Mutations in a minibinder against a RelE/ParE family toxin

The target is a type II toxin-antitoxin system RelE/ParE family toxin.

Target sequence: MEFNENAYSLIISETVQEQLRGIKDYISANYFSEQAGANTVRNILYGLERLEVFPEAGFDADERVGCIIYPPLKTRCIILGDYLAFYHILEDRKAVFVSDIIHSKQDYIRLFKKK

Starting binder sequence: NNDEDQVVTDEDWRLYREFRSAFNSLGERGLADYYKRRGEADELREILDRLVEIFDRAGAREGLEKMKRIREEMLRLL

Backbone model:
Amino acid sequence: MEFNENAYSLIISETVQEQLRGIKDYISANYFSEQAGANTVRNILYGLERLEVFPEAGFDADERVGCIIYPPLKTRCIILGDYLAFYHILEDRKAVFVSDIIHSKQDYIRLFKKK
Amino acid sequence: NNDEDQVVTDEDWRLYREFRSAFNSLGERGLADYYKRRGEADELREILDRLVEIFDRAGAREGLEKMKRIREEMLRLL
């Protein structure tokens, strides 16, 4: 018997792919180690995989920010080490779409309210 | 960045991943036998209870029912 509970596919936006490359480059330079940068990105991607099984794993980001970040979509957020991943559940496609990866110390509330 | 709002934590995810890997490698009987041979049947019972709780808390209804069935079958094997 096989136990596989992946009910949702995971879609990483082009924006997030660029953000991950930026994170990799920043960490590599900051710690003088390409492996540190690669490990950071690997750990982020590993943490995102939980959304394929538990799409509701994250908290309500719209409530936390105080506005609808991406109308008409509901935005959720999970904590991945020092980073926050913002995502949407696309029920009609059985998919989770990851829209942003932001460092937890960034003022993301101000950033999103400028939209 | 309050972990209290997060429904499935890093620890929860690790537990699920490790169980899934072992279960798919050994099957229900093989995994139960593995824990029994090590004298760790109680540890497996606790793992199964925690996994059911994770699926329940996360609202993963289809996975919850499957996890409950797996737990019941594995408890019979212990």

All structures and binding outcomes described here are computational predictions, and none comes from an experiment.

The first step, A60V, is expected to enhance affinity. Binder position 60 lies in the loop between helices 3 and 4, where alanine and valine both rest against target Phe54. The larger, branched side chain may cover this hydrophobic surface more fully. The mutation enters the parent sequence, the best design so far and the basis for the next step.

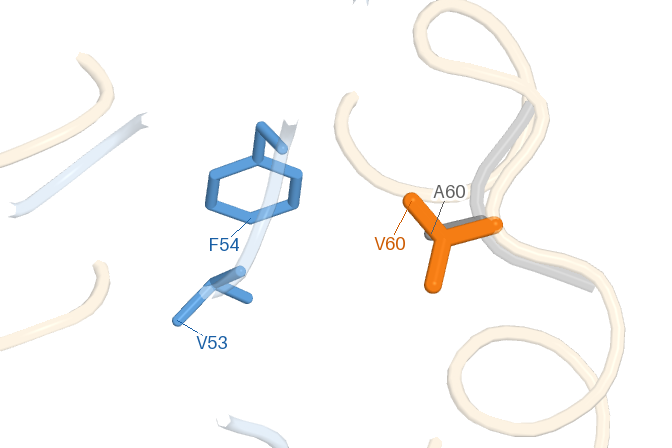
Binder mutation A60V beside target Val53 and Phe54, with the old side chain in gray, the new one in orange and target residues in blue. Only one of the repeated predictions is pictured each time, with dashes for its possible hydrogen bonds; the description keeps to bonds found in a majority of the models.

Step 2 combines Q6N and D10N and gives a better predicted binder. In the binder's N-terminal loop, Asn6 keeps the glutamine's hydrogen bond to the backbone of target Ile79 and lies against both Ile78 and Ile79 on that strand. In helix 1, Asn10 replaces a salt bridge to target Arg50 with a hydrogen bond. The shorter amide at position 6 may fit the strand better, although this step cannot separate the mutations. Both are carried forward.

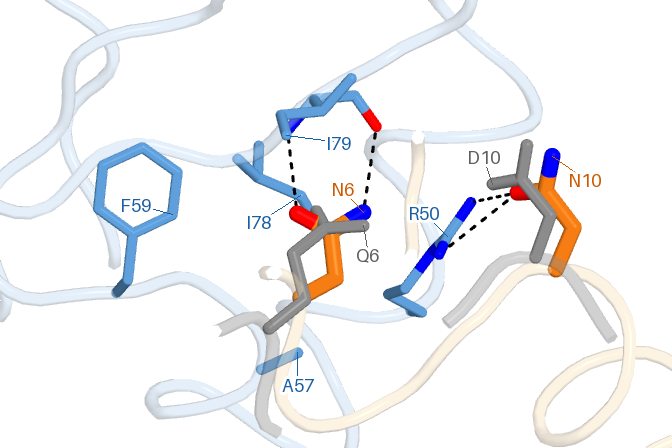
Q6N and D10N with target Arg50, Ala57, Phe59, Ile78 and Ile79.

With N6I and N10Y, the binder in step 3 is predicted to bind far more weakly. The parent's asparagines hydrogen-bond to target Ile79 and Arg50, whereas the variant cannot be placed reliably on the target. Isoleucine has no side-chain group for hydrogen bonding and tyrosine is much bulkier than asparagine, so either could be responsible. Neither is kept.

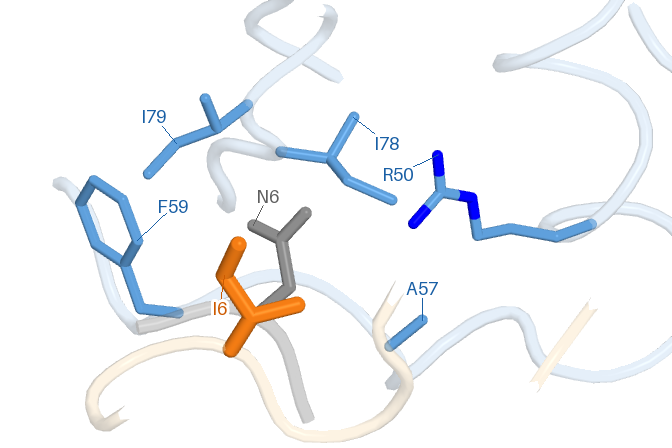
N6I with target Arg50, Ala57, Phe59, Ile78 and Ile79.

Step 4 introduces R20K and E28Q, a pair predicted to be beneficial. In binder helix 1, Lys20 stays against target Phe3 but lacks the arginine's hydrogen bond to target Asn6. In helix 2, Glu28 has no stable contact in the parent, and Gln28 only grazes target Met1. Elsewhere, binder Ala58 gains a backbone hydrogen bond with target Glu56, and binder Val60 shifts from target Phe54 to Tyr8. The contacts at the mutated sites do not explain the gain. Both mutations join the parent sequence.

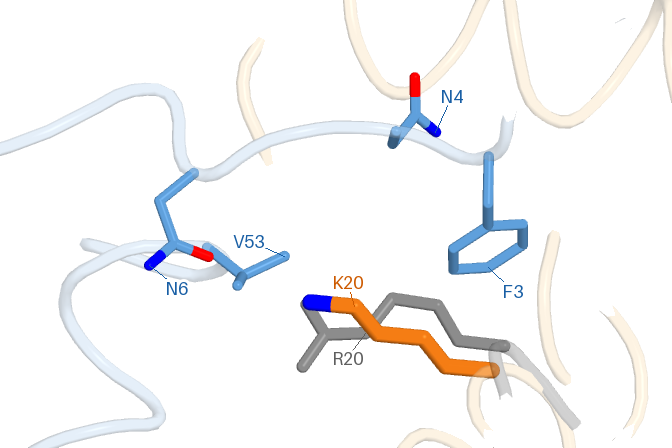
R20K with target Phe3, Asn4, Asn6 and Val53.

In step 5, N6L and V8K are expected to reduce affinity sharply. In the parent, binder Val8 nestles among target Arg50, Phe54 and Ala57, with backbone hydrogen bonds to Arg50 and Ala57. The variant has no dependable bound model. Leucine removes the amide that bonds to target Ile79, and lysine brings a charge into a largely nonpolar contact; either might unseat the loop. The parent sequence stands.

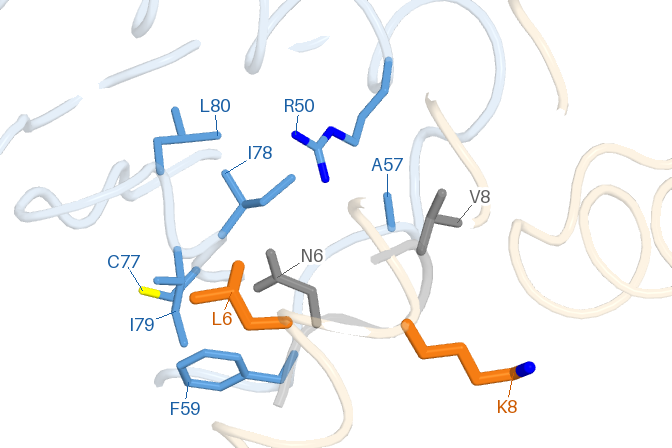
N6L and V8K, superimposed on the parent's pose, with target Arg50, Ala57, Phe59 and Cys77 to Leu80.

N10D and R69E, in step 6, are predicted to be neutral and are not adopted. Binder Asp10 restores the salt bridge to target Arg50, while position 69 in helix 4 makes no lasting contact as either residue. Arg50 thus appears to accept a charged or a neutral partner. Binder Ala58 and Val60 also lose their contacts with target Glu56 and Tyr8, respectively, which suggests that these are not essential.

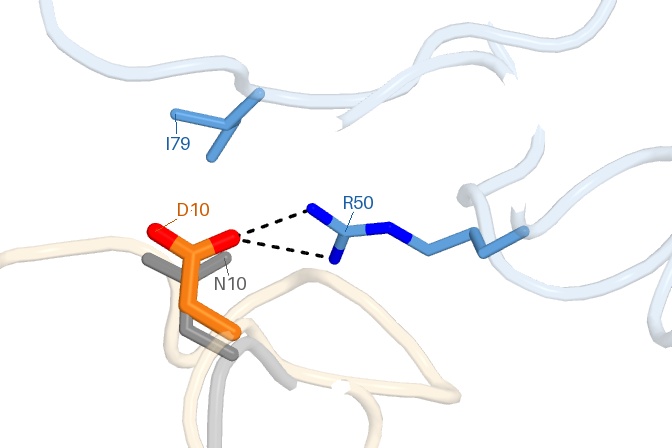
N10D with target Arg50 and Ile79.

Step 7 makes the single mutation F23L, yielding a poorer predicted binder. From helix 1, binder Phe23 spans Met1, Glu2 and Phe3 at the target's N-terminus, but Leu23 reaches only Phe3. A broad aromatic ring probably covers this extended segment better than a smaller aliphatic group. Phe23 is retained.

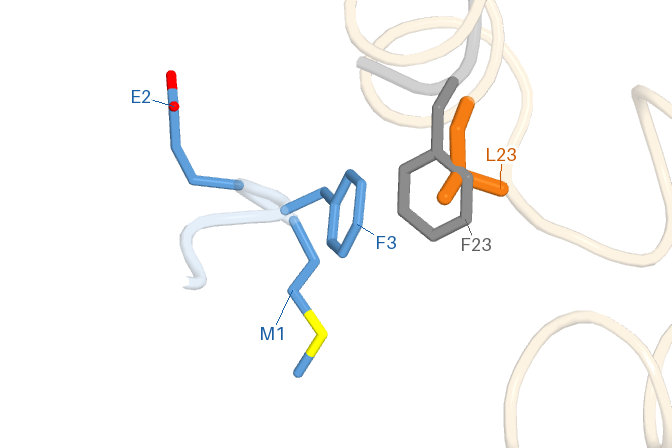
F23L with target Met1, Glu2 and Phe3.

Step 8 pairs N6Q with F23L, and the variant is predicted to bind much more weakly. Binder Leu23 again meets only target Phe3. Binder Gln6 keeps the bond to the target Ile79 backbone and adds one to Arg50, but loses touch with Ile78. Because the penalty exceeds that of F23L alone, the extra methylene at position 6 seems unfavorable despite the added hydrogen bond, in agreement with step 2. The pair is discarded.

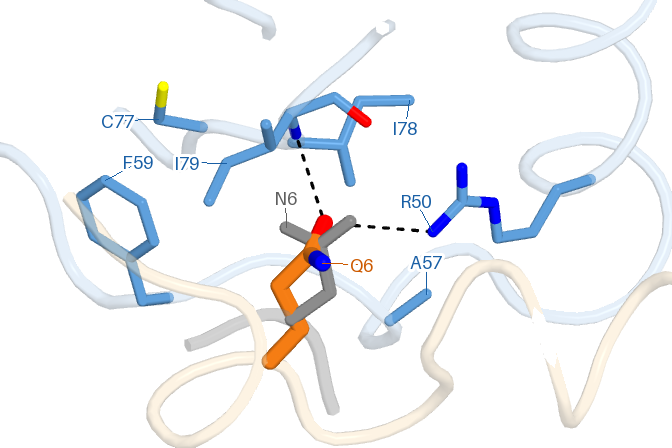
N6Q with target Arg50, Ala57, Phe59 and Cys77 to Ile79.

The mutations of step 9, Y16W and K66N, are predicted to be strongly deleterious. Tyr16 in binder helix 1 bridges target Phe3, Val53 and Phe54, whereas Trp16 contacts Phe3 alone. Binder Lys20 and Phe55 also part from target Phe3 and Val53, respectively, as though the larger ring disturbed the surrounding fit. In helix 4, Asn66 loses the lysine's marginal contact with target Glu2 and Asn4. The contacts point toward position 16, but its effect is not isolated, and neither mutation is kept.

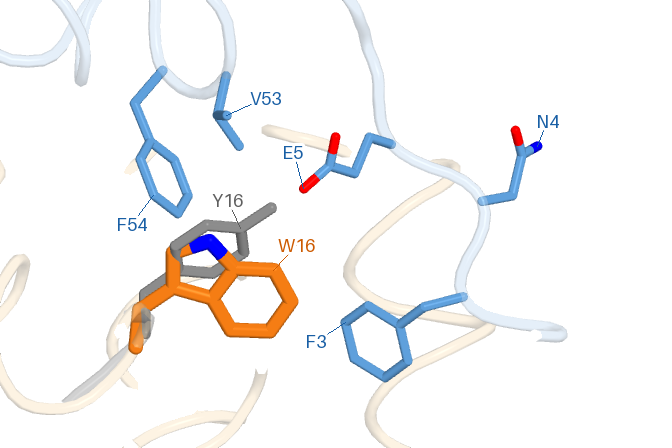
Y16W with target Phe3, Asn4, Glu5, Val53 and Phe54.

Step 10 tests N6W with M67I and produces a far poorer predicted binder. In the parent, Asn6 bonds to the target strand at Ile79, and Met67 in helix 4 leans on target Phe3. No reliable arrangement emerges for the variant. Tryptophan may be too large for the site beside the strand, and a β-branched isoleucine may not reach Phe3 as methionine does. The parent sequence is unchanged.

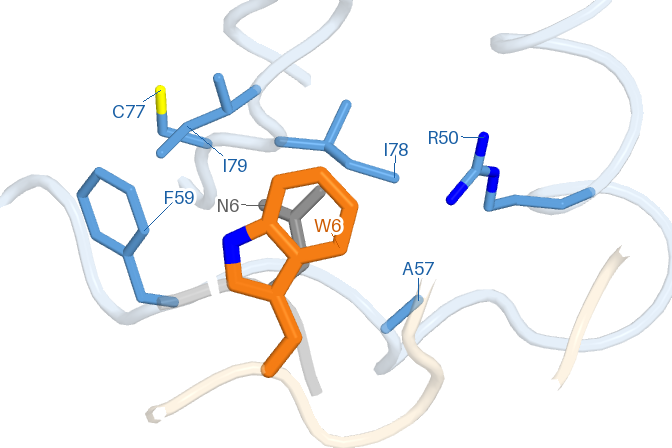
N6W with target Arg50, Ala57, Phe59 and Cys77 to Ile79.

N6M and V8I, introduced in step 11, are expected to reduce affinity greatly. Binder Met6 still lies along target Ile78 and Ile79 but makes no hydrogen bond to the backbone. Binder Ile8 preserves the valine's backbone bonds and its contacts with target Phe54 and Ala57, though it no longer presses against Arg50. Nonpolar contact at position 6 may be a poor substitute for the hydrogen bond, but Ile8 could share the cost. Both are set aside.

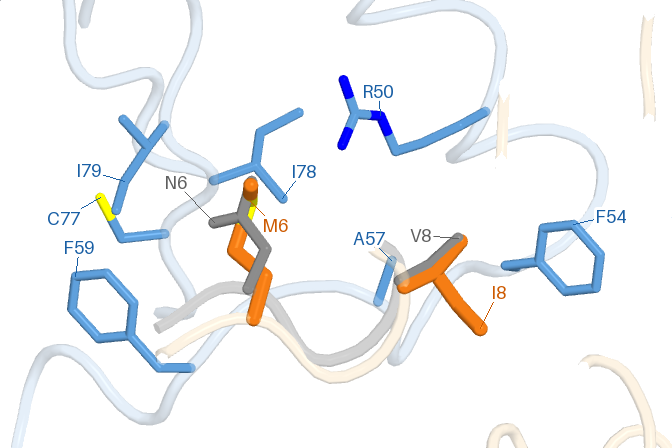
N6M and V8I with target Arg50, Phe54, Ala57, Phe59 and Cys77 to Ile79.

In step 12, a variant carrying D5Y and Y16F is predicted to bind more weakly. In the binder's N-terminal loop, Tyr5 stays against target Phe59 and reaches Ile79, but gives up the aspartate's salt bridge to target Arg64. Binder Phe16 meets the same target residues as Tyr16. The lost charge pair is the more visible explanation, although a role for the Tyr16 hydroxyl cannot be excluded. Neither mutation is carried forward.

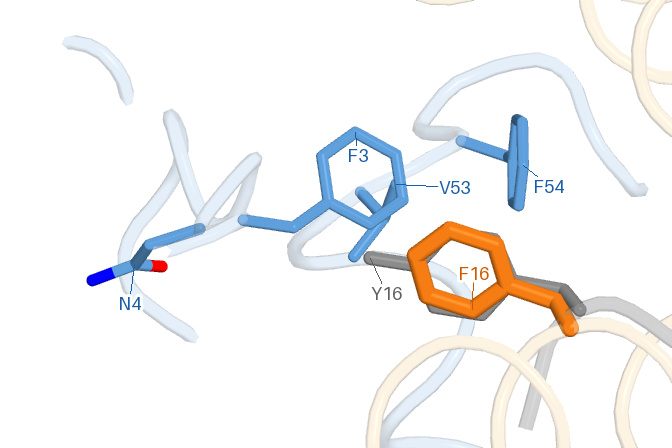
Y16F with target Phe3, Asn4, Val53 and Phe54.

Y16L alone, in step 13, is predicted to be deleterious. Binder Leu16 keeps contact with target Phe3 and Phe54 but not with Val53. Taken with the tryptophan and phenylalanine variants, this suggests that tyrosine's size and shape suit the space between these residues, though only leucine is tested by itself. Tyr16 remains in the parent sequence.

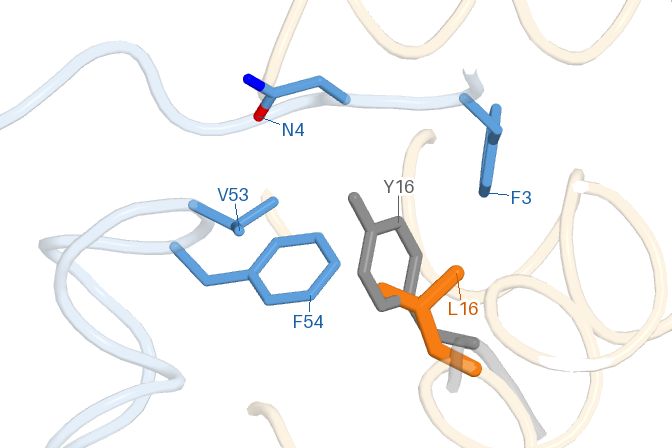
Y16L with target Phe3, Asn4, Val53 and Phe54.

Step 14, E73M, leaves predicted affinity essentially unchanged. Neither glutamate nor methionine at this position in binder helix 4 touches the target consistently, so the added hydrophobic group presumably has nothing to engage. The mutation is not adopted.

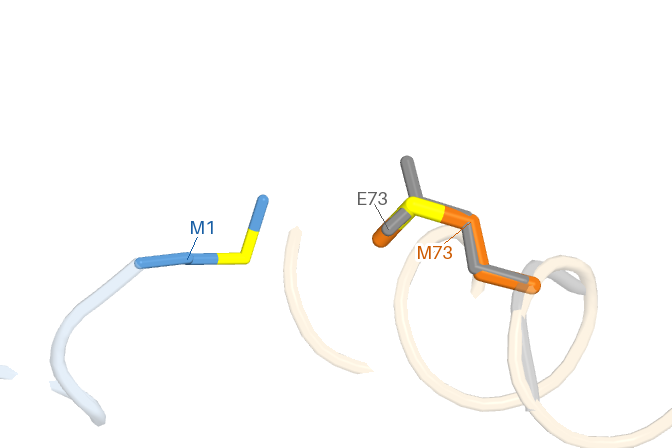
E73M with target Met1.

Step 15 brings together N2P and A58V, and the result is a much poorer predicted binder. Binder position 2, in the N-terminal loop, only brushes target Ile79 as either residue. In helix 3, Val58 still meets target Phe54 but loses the alanine's contact and backbone hydrogen bond with Glu56, while nearby binder Val60 leaves target Tyr8 and Pro55. The Glu56 and Tyr8 contacts also vanish in the neutral step 6, so their loss alone is an unlikely cause. Valine may crowd this close approach to the target loop, but an effect of proline is not ruled out. Both are dropped.

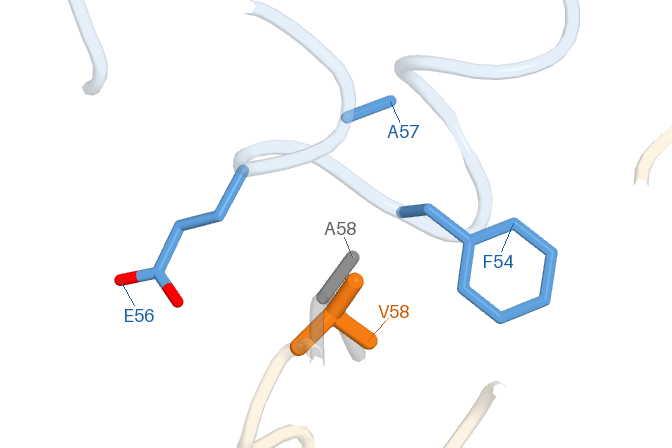
A58V with target Phe54, Glu56 and Ala57.

In step 16, W13A is expected to reduce affinity severely. Trp13 in binder helix 1 lies across target Tyr46, Glu49, Arg50, Val53 and Phe54, and Ala13 retains only Arg50. The large indole ring probably anchors the binder on this target helix by burying a surface that a methyl group cannot cover. Trp13 is kept.

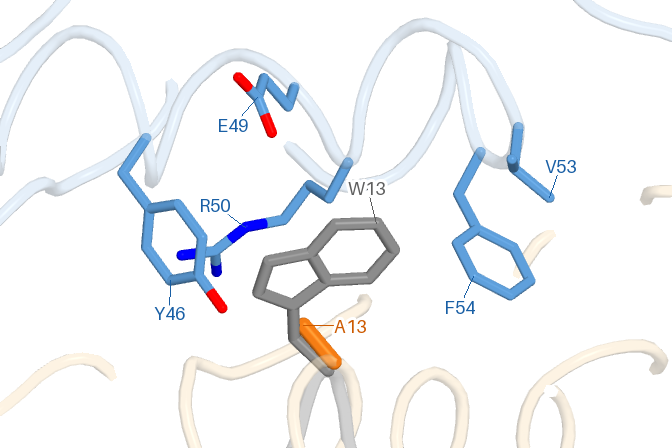
W13A with target Tyr46, Glu49, Arg50, Val53 and Phe54.

The best design overall is the parent sequence established in step 4, which carries Q6N, D10N, R20K, E28Q and A60V. It is predicted to bind far more tightly than the starting design, and its interface is modelled with confidence.

Final binder sequence: NNDEDNVVTNEDWRLYREFKSAFNSLGQRGLADYYKRRGEADELREILDRLVEIFDRAGVREGLEKMKRIREEMLRLL

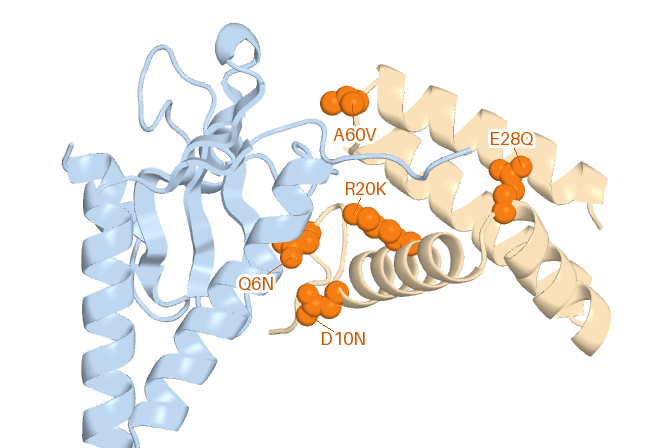
The whole final complex, with the target in pale blue, the binder in pale orange and the side chains that differ from the start as orange spheres.

The predictions favor a binder that covers the hydrophobic surface around target Phe3, Val53 and Phe54 with aromatic side chains. Single mutations support tryptophan at binder position 13, tyrosine at 16 and phenylalanine at 23. In the model, binder Phe19, Lys20, Met67 and Ile70 also gather around target Phe3, while binder Ile54, Phe55 and the small Ala58 adjoin target Phe54. Valine is preferred to alanine at binder position 60.

The favored polar contacts lie near the binder's N-terminus. The short amide of Asn6 bonds to the target Ile79 backbone, Asp5 pairs with target Arg64, and the backbones of Val7 and Val8 bond to target Ala57. In helix 1, either asparagine or aspartate at position 10 appears to suit target Arg50, and Arg17 pairs with target Glu49.

The predictions argue against shrinking the aromatic residues at binder positions 13, 16 and 23. On the less direct evidence of paired mutations, they also disfavor a longer or hydrophobic side chain at 6, loss of the acid at 5, tryptophan at 16, added bulk at 58, and replacement of Val8 or Met67. The substitutions tried at 69 and 73, which lack stable contact with the target, bring no predicted gain.